# Redesigning a minibinder for a DUF642 protein

The surface in question is a stretch of β-strands and connecting loops on a DUF642 domain-containing protein from flowering plants (Mesangiospermae). A 63-residue minibinder covers it, pairing its first and fourth strands with the target's backbone.

Target sequence: MPRQGSMGQLPNGNFEFGPKPSQLKGTKVMDPHSIPHWETSGFVEYIKSGQKQGDMLLVVPEGASAVRLGDEASIKTKVKVKNGLFYSVSFSAARTCAQEEKLNVSVSPNSEPMDWGILPMQTVYSSDGWDSYCWGFLAQSDEIEIVIHNPGVEKDKACGPLIDSVALKALYTPKRQRGNMLKNGNFEEGPYIFPNTTWGVLIPPNIEDDHSPLPGWMIESLKAVKYIDSDHFGVPEGKRAVELVAGRESALAQL

Starting binder: VRARFTDEPFSLSPSPSSSDAIEVPREALGGARSLIVKFDDDGSANVYDRKTGRFLVRVPLLR

This is the structural model for those sequences.
Amino acid sequence: MPRQGSMGQLPNGNFEFGPKPSQLKGTKVMDPHSIPHWETSGFVEYIKSGQKQGDMLLVVPEGASAVRLGDEASIKTKVKVKNGLFYSVSFSAARTCAQEEKLNVSVSPNSEPMDWGILPMQTVYSSDGWDSYCWGFLAQSDEIEIVIHNPGVEKDKACGPLIDSVALKALYTPKRQRGNMLKNGNFEEGPYIFPNTTWGVLIPPNIEDDHSPLPGWMIESLKAVKYIDSDHFGVPEGKRAVELVAGRESALAQL
Amino acid sequence: VRARFTDEPFSLSPSPSSSDAIEVPREALGGARSLIVKFDDDGSANVYDRKTGRFLVRVPLLR
């Protein structure tokens, strides 16, 4: 049963449910369990859309709130999944400062820590610095833990990446049908796309199609391939397509 | 099948590449920057301009 604030199968994925006023000091989250369905560690802020950071107005593209992670801080959530099923995790993030800010995203306990990776985030001093990212994984138990961690160290305590939303989506593994040369050639199966965003979801490079968030496809290029929807782009057929980002070489493959 | 999409100018070798490959030289796309791709059942790539949604080219699967 879907609940308000859920993103795919992830409760409170857009952080719409936040700390009670007694659980905040300014924007600082005071207790590890203040954000429903999430556990925080280290210095974590809960920031509402329209809140100023110095002379800049932060705009939160999804919902009304975002989470900022200080140095070495993290948020995590446990979620029930179906053992043996493929999933994608998607998230939207931005950096707050001119210096490079990164996030580590992992799924445990049964995921081999493959290149879930540090994603460099590209942010300017405006709200235009948001992007969405995804990973694919095979669930190896009935419960997983998604951890989002800032591995960085920053001198300015007001710096640190923002996370607007996190989503979890079960992936259907397409099969070649009679007369069709490709699996998922129409791209109708792929990662969760956040409904109020216009930039789609960047698909990371992967060398195995059974770990791909874009089922059936291996992505052989970095930050060059996005999964997009008909709500924000002129998609020629169906509801989904792949965008090849300008100025970059891109490659997709399947066997 | 491997599909490679490059941002390079004209290729001097318009002949089909090795089997199961698709190559799209961006010069053939009329100056489009970002592209949308969907594949047909026969493995061909249909390529569209991201901004306008206009169909640009259908690139057949080589061999």

Nothing here has been made or tested, so all structures and binding effects are predictions. Each design mutates the parent, meaning the best binder so far, and is compared with it. Residues numbered above 63 belong to the target.

## 1. Lys38 to Phe

What is the expected affinity change for this variant?

Result: A predicted decrease, with no reliable binding pose. In the parent, Lys38 on the fourth strand hydrogen-bonds to the target's backbone at Asn186, Glu237 and Arg240 and forms a salt bridge with Glu188. A phenyl ring can do neither, which probably explains the loss.

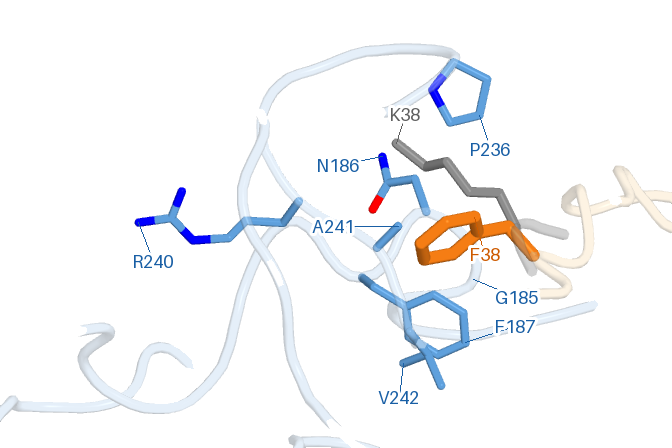
Lys38 to Phe on the parent's pose near Asn186, Pro236 and Arg240, with the old side chain gray, the new one orange and target residues blue. Each close-up shows one of several predicted models, with close polar atoms joined by dashes; the description keeps to bonds found in a majority of the models.

## 2. Val37 to Gln

Before this goes on an order sheet, does it hurt binding?

Result: Yes, predicted binding suffers, and the pose becomes uncertain. Val37, also on the fourth strand, pairs its backbone with the target's Val242 and rests against Leu244. A longer, polar side chain likely suits that greasy spot poorly.

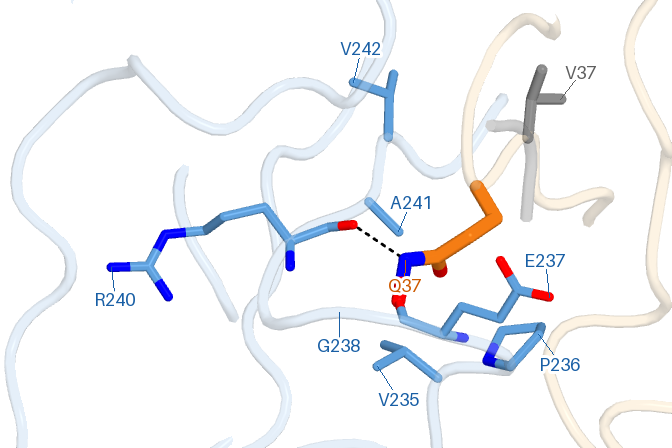
Val37 to Gln, with the target's Pro236, Ala241 and Val242.

## 3. Val1 to Gly, Thr6 to Ser and Asp7 to Asn

Keep, cut or indifferent?

Result: Indifferent; predicted binding is about flat, and the parent stays. Gly1 gives up valine's contact with the target's Leu182, while Ser6 hydrogen-bonds to Glu249, which threonine rested against. In the following loop, Asn7 gains hydrogen bonds to the backbone of Arg248 and Ser250. The first strand's pairing also shifts, so gains and losses may cancel.

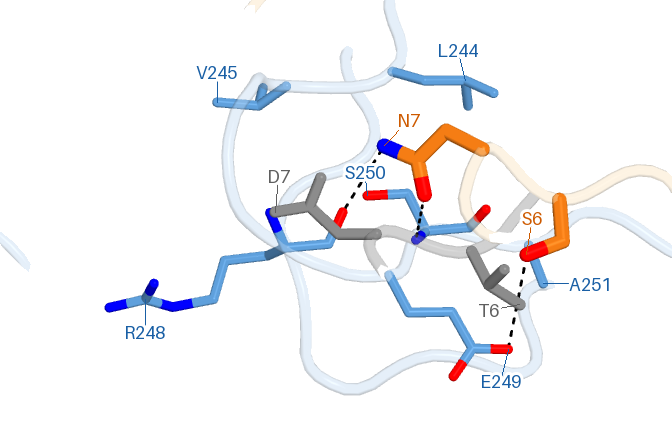
Asp7 to Asn and Thr6 to Ser near Arg248, Glu249 and Ser250, with the old binder overlaid on the new pose.

## 4. Glu8 to Asp, Lys38 to Pro and Val59 to Ala

How is affinity expected to change?

Result: It falls in the prediction, and no dependable pose emerges. Asp8 retains a negative charge in a loop that lay near the target's Glu249, and Val59, on the sixth strand, had no steady contact. Proline is the natural suspect, since it removes lysine's hydrogen bonds and disrupts strands, but its effect is not isolated.

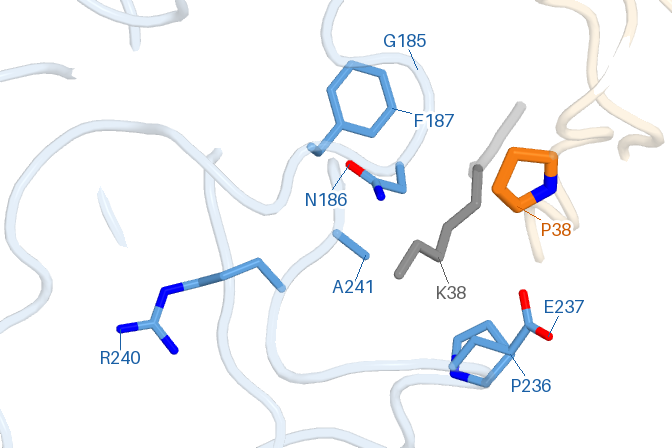
Lys38 to Pro on the parent's pose, near Asn186, Glu237 and Arg240.

## 5. Phe39 to Tyr

Does this mutation hurt binding?

Result: Yes, binding is predicted to weaken, and the binder has no clear placement. Phe39, on the fourth strand, nestles among the target's Leu182, Gly185, Phe187 and Trp217. Tyrosine adds only a hydroxyl, so this hydrophobic pocket may lack either the room or a hydrogen-bond partner for it.

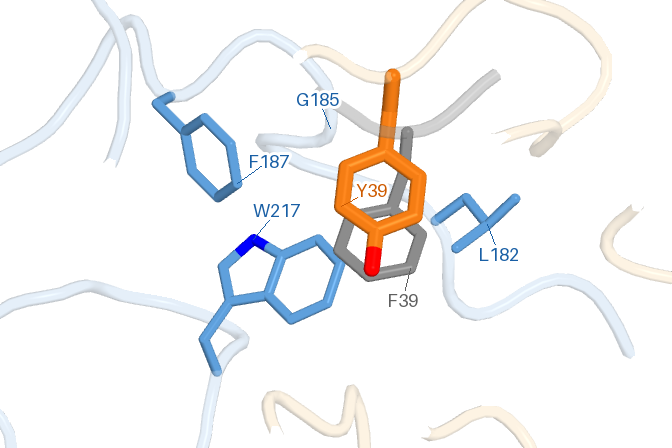
Phe39 to Tyr among Leu182, Gly185, Phe187 and Trp217.

## 6. Val1 to Ser, Arg26 to Lys and Arg33 to Glu

What's the call: keep, cut or indifferent?

Result: Cut; modelled binding worsens, without a trustworthy pose. Val1 lay against the target's Leu182, while the loop arginines only grazed the region around Leu244. Design 3 tolerated losing that valine, so the charge reversal at 33 may matter, though these light contacts settle nothing.

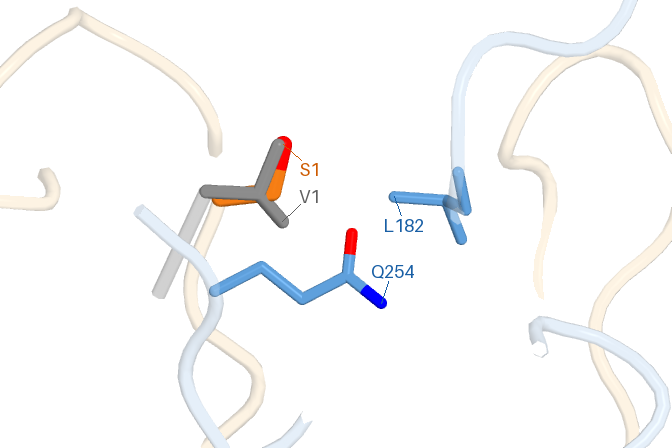
Val1 to Ser beside Leu182 and Gln254.

## 7. Val1 to Leu, Ile36 to Tyr and Val37 to Trp

What should we expect for affinity?

Result: A computed decrease, with the pose unresolved. In the parent, these strand residues touch the target's Leu182, Ile228 and Leu244, respectively. Adjacent large rings could crowd the fourth strand's pairing, but no single mutation can be blamed.

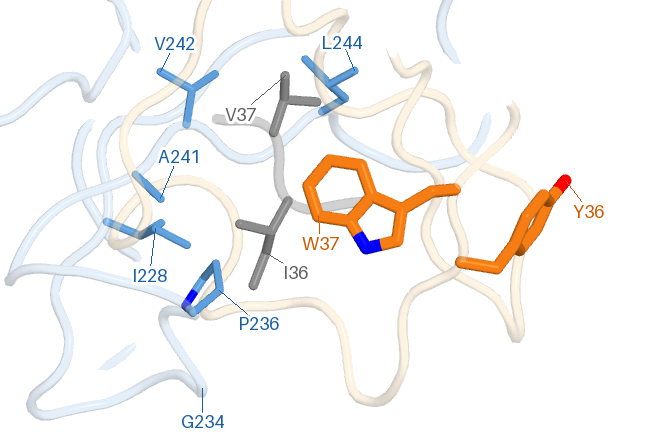
Ile36 to Tyr and Val37 to Trp on the parent's pose, near Ile228, Val242 and Leu244.

## 8. Phe5 to Leu, Ser17 to Glu and Ile22 to Val

Before ordering, would these hurt binding?

Result: No, they are predicted to help greatly, and this design becomes the parent. Leu5, on the first strand, keeps phenylalanine's contact with the target's Leu244 and its backbone bond to Ser250. Positions 17, in a loop, and 22, on the third strand, have no steady target contact before or after.

Elsewhere, the binder's Phe10 now reaches Leu244, and Ser34 meets Val245. A smaller residue at 5 may let its neighbors settle closer, though the credit belongs to the trio.

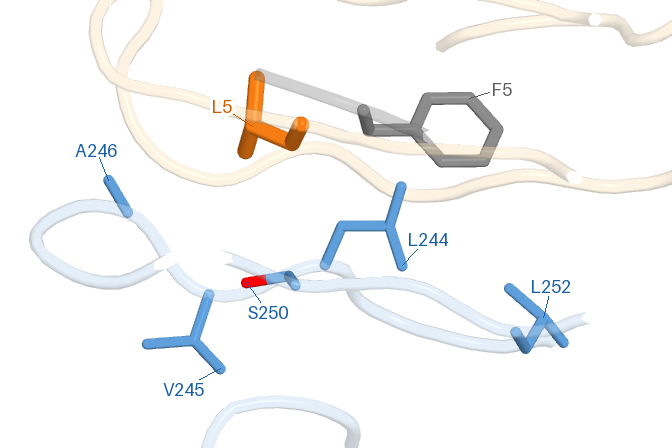
Phe5 to Leu near Leu244, Ser250 and Leu252.

## 9. Phe10 to Tyr

Is this one to keep, cut or shrug at?

Result: Cut; predicted binding worsens sharply, and the pose is no longer credible. Phe10 reaches from the second strand to the target's Leu244. Burying a hydroxyl against that nonpolar side chain is plausibly costly.

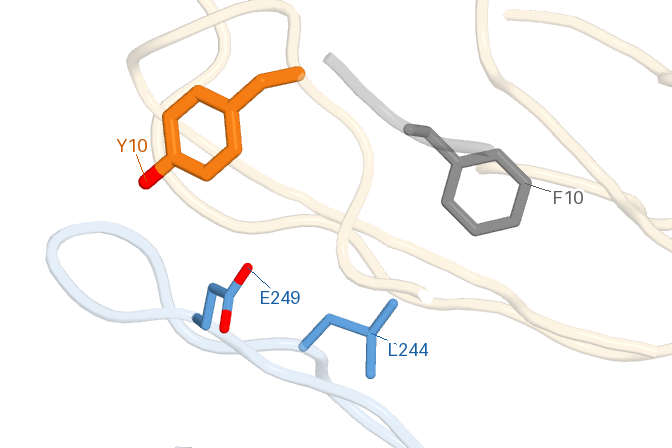
Phe10 to Tyr on the parent's pose, near Leu244 and Glu249.

## 10. Leu5 to Lys, Val22 to Thr and Gly53 to Val

What is the expected change in affinity?

Result: A large predicted decrease. Lys5 still touches the target's Leu244 and adds hydrogen bonds to the backbone of Val245 and Arg248. Val53, in a loop, gains contact with Gly234, Val235 and Pro236, while Thr22 stays off the interface. The binder's Arg2 and Ser34 lose their packing against Glu220 and Val245.

The new contacts do not explain the drop. A charge beside Leu244, or the loss of a flexible glycine, might.

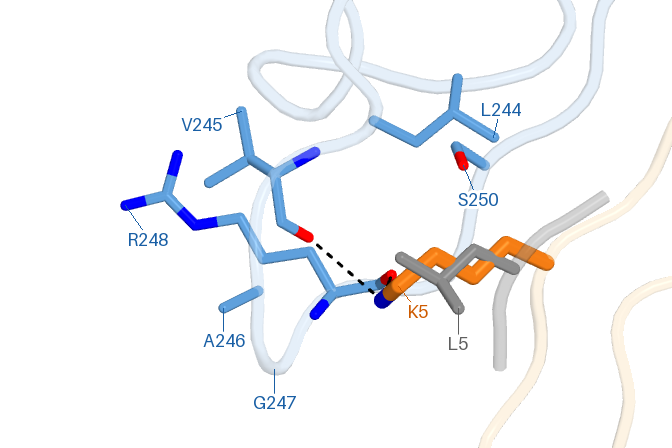
Leu5 to Lys near Leu244, Val245 and Arg248.

## 11. Pro9 to Ser

Would this substitution hurt binding?

Result: No, it helps in the prediction, and this design is the new parent. Neither residue at this second-strand position steadily touches the target, and the binder's Lys38 even loses its hydrogen bond to Asn186. Contacts offer no explanation, but serine may make a better strand next to Phe10.

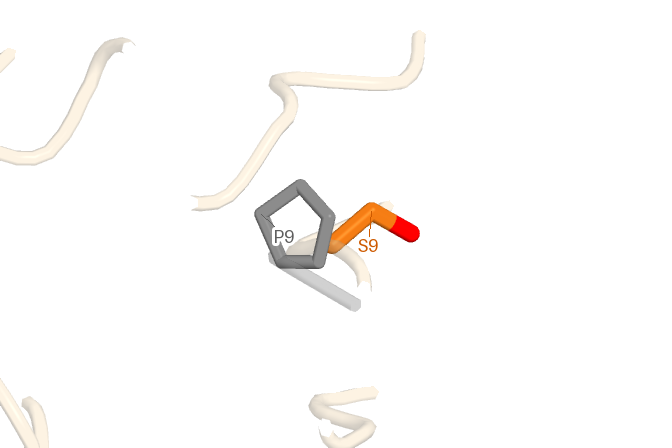
Pro9 to Ser, with no target residue near enough to draw.

## 12. Phe10 to Trp, Ser34 to Leu and Ile36 to Gln

Keep, cut or indifferent on this set?

Result: Cut; computed binding is far weaker. Trp10 still touches the target's Leu244, but the binder's Val37 no longer does. Leu34 loses serine's hydrogen bond from its loop to the Ala246 backbone. Gln36 keeps Ile228 and bonds to the Gly234 backbone, but lets go of Phe233 and Val235. Any of these changes could contribute.

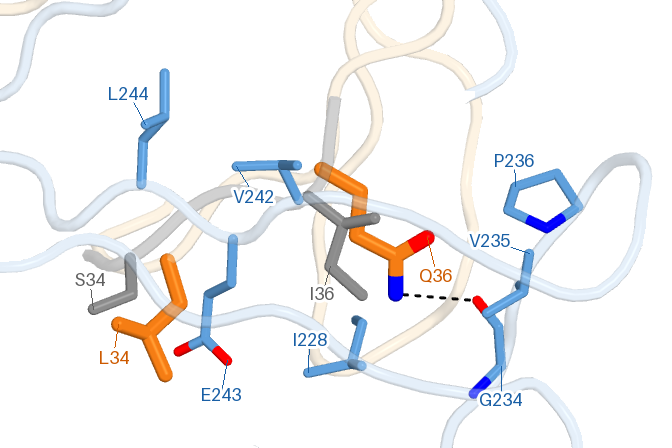
Ile36 to Gln and Ser34 to Leu near Ile228, Gly234, Val235 and Glu243.

## 13. Leu5 to Gln

Which way is affinity expected to move?

Result: The predicted change is nothing to speak of, so Leu5 stays. Glutamine preserves the contact with the target's Leu244 and the pairing with Ser250, and adds a hydrogen bond to the Leu244 backbone. Position 5 apparently accepts a neutral polar residue of about leucine's size.

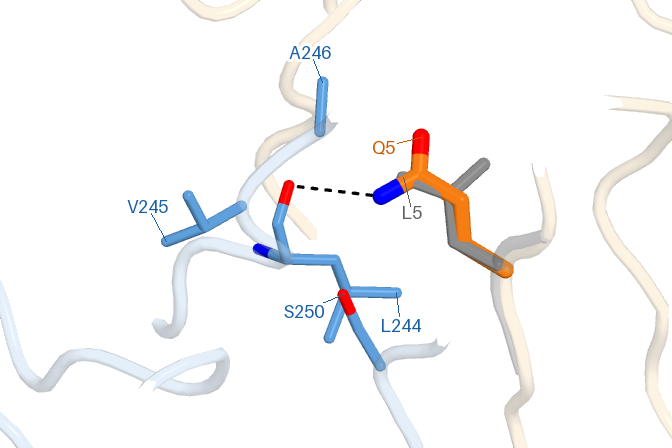
Leu5 to Gln near Leu244, Val245 and Ser250.

## 14. Val37 to Phe

Before we order it, does binding suffer?

Result: Yes, it is predicted to. The ring keeps valine's contacts with the target's Val242 and Leu244 and extends to Phe187 and Leu252. However, the binder's Ile36 loses Phe233, and Lys38 and Tyr48 lose Val235. Extra bulk may nudge those neighbors away. Together with design 2, this suggests position 37 prefers something small and nonpolar.

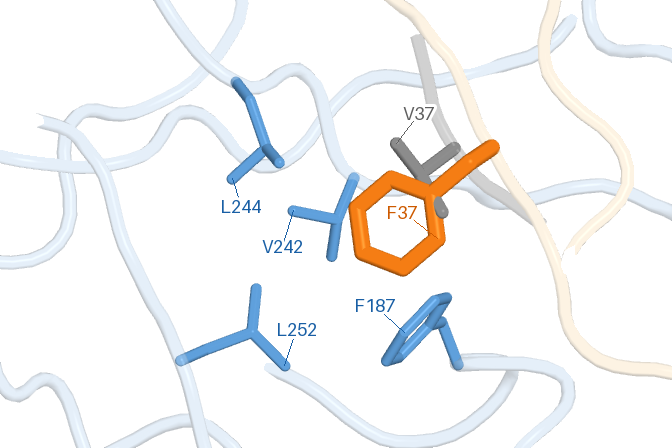
Val37 to Phe among Phe187, Val242, Leu244 and Leu252.

## 15. Asp7 to Glu, Ile36 to Arg and Asp40 to Glu

What's the call here: keep, cut or indifferent?

Result: Cut; modelled binding drops steeply. Like the aspartates they replace, Glu7 and Glu40 only brush the target, at Gly247 and Leu182. Arg36 forms a salt bridge with Glu243 but loses Val235, and the binder's Arg50 leaves Phe233. The new arginine may compete with Arg50, which already paired with Glu243, though it is not tested alone.

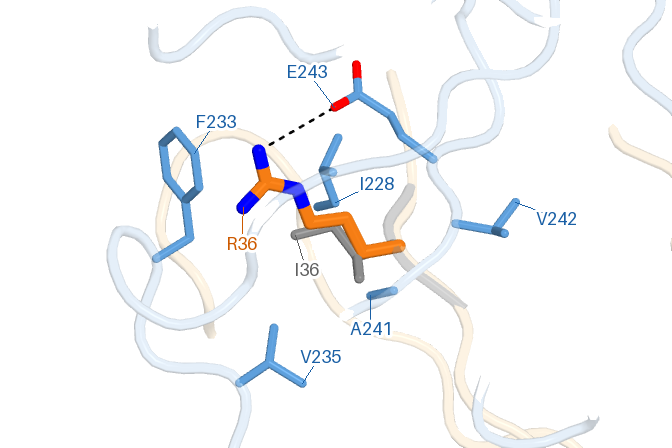
Ile36 to Arg near Ile228, Phe233, Val235 and Glu243.

## 16. Leu35 to His

What affinity change is expected for this variant?

Result: A predicted decrease. His35 keeps the fourth strand's backbone bond to the target's Leu244, and the binder's Arg33 gains one to Ala246. Meanwhile Ser34 loses its hydrogen bond to Ala246, Ile36 loses Phe233 and Lys38 loses Val235. A polar ring here may disturb how the whole strand sits.

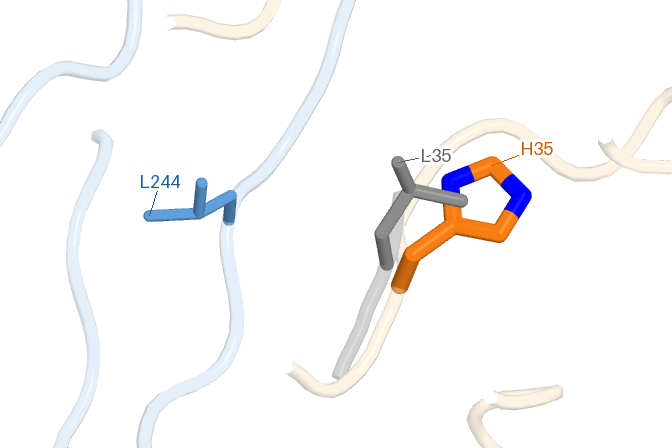
Leu35 to His beside Leu244.

## What this target wants

The best binder is design 11, predicted to bind far better than the start and with a confidently modelled interface. It carries Phe5 to Leu, Pro9 to Ser, Ser17 to Glu and Ile22 to Val.

Final binder: VRARLTDESFSLSPSPESSDAVEVPREALGGARSLIVKFDDDGSANVYDRKTGRFLVRVPLLR

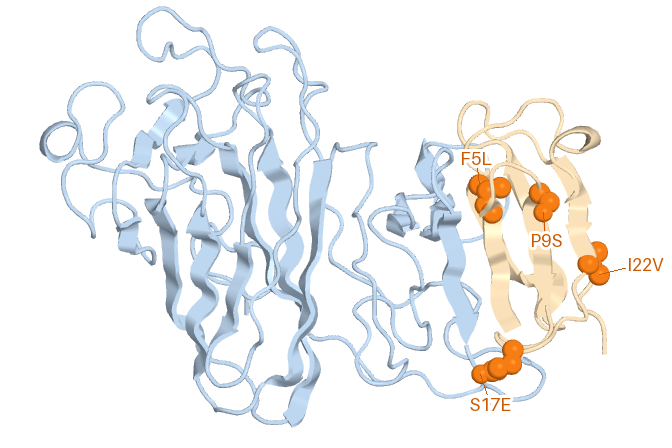
The final complex, with the target pale blue, the binder pale orange and the side chains changed from the start as orange spheres.

The predictions favor preserving the backbone pairing of the first and fourth strands, along with the fourth strand's original side chains. That means leucine at 35, compact valine at 37, lysine at 38 to hydrogen-bond with the target's backbone, and phenylalanine at 39 for the pocket of Leu182, Phe187 and Trp217. Ile36 against Ile228, Phe233 and Val235 also looks worth keeping, although it was only changed in combination.

Around the target's Leu244, they favor phenylalanine at 10 and leucine or glutamine at 5, with serine over proline at nearby position 9. The final model also pairs the binder's Arg2, Arg4 and Arg50 with target glutamates, though none of these arginines was varied.

The predictions argue against tyrosine at 10 or 39, histidine at 35, a polar or bulky residue at 37, and giving up the lysine at 38. Extra contacts alone are a poor guide, since several designs gain them and still lose predicted affinity.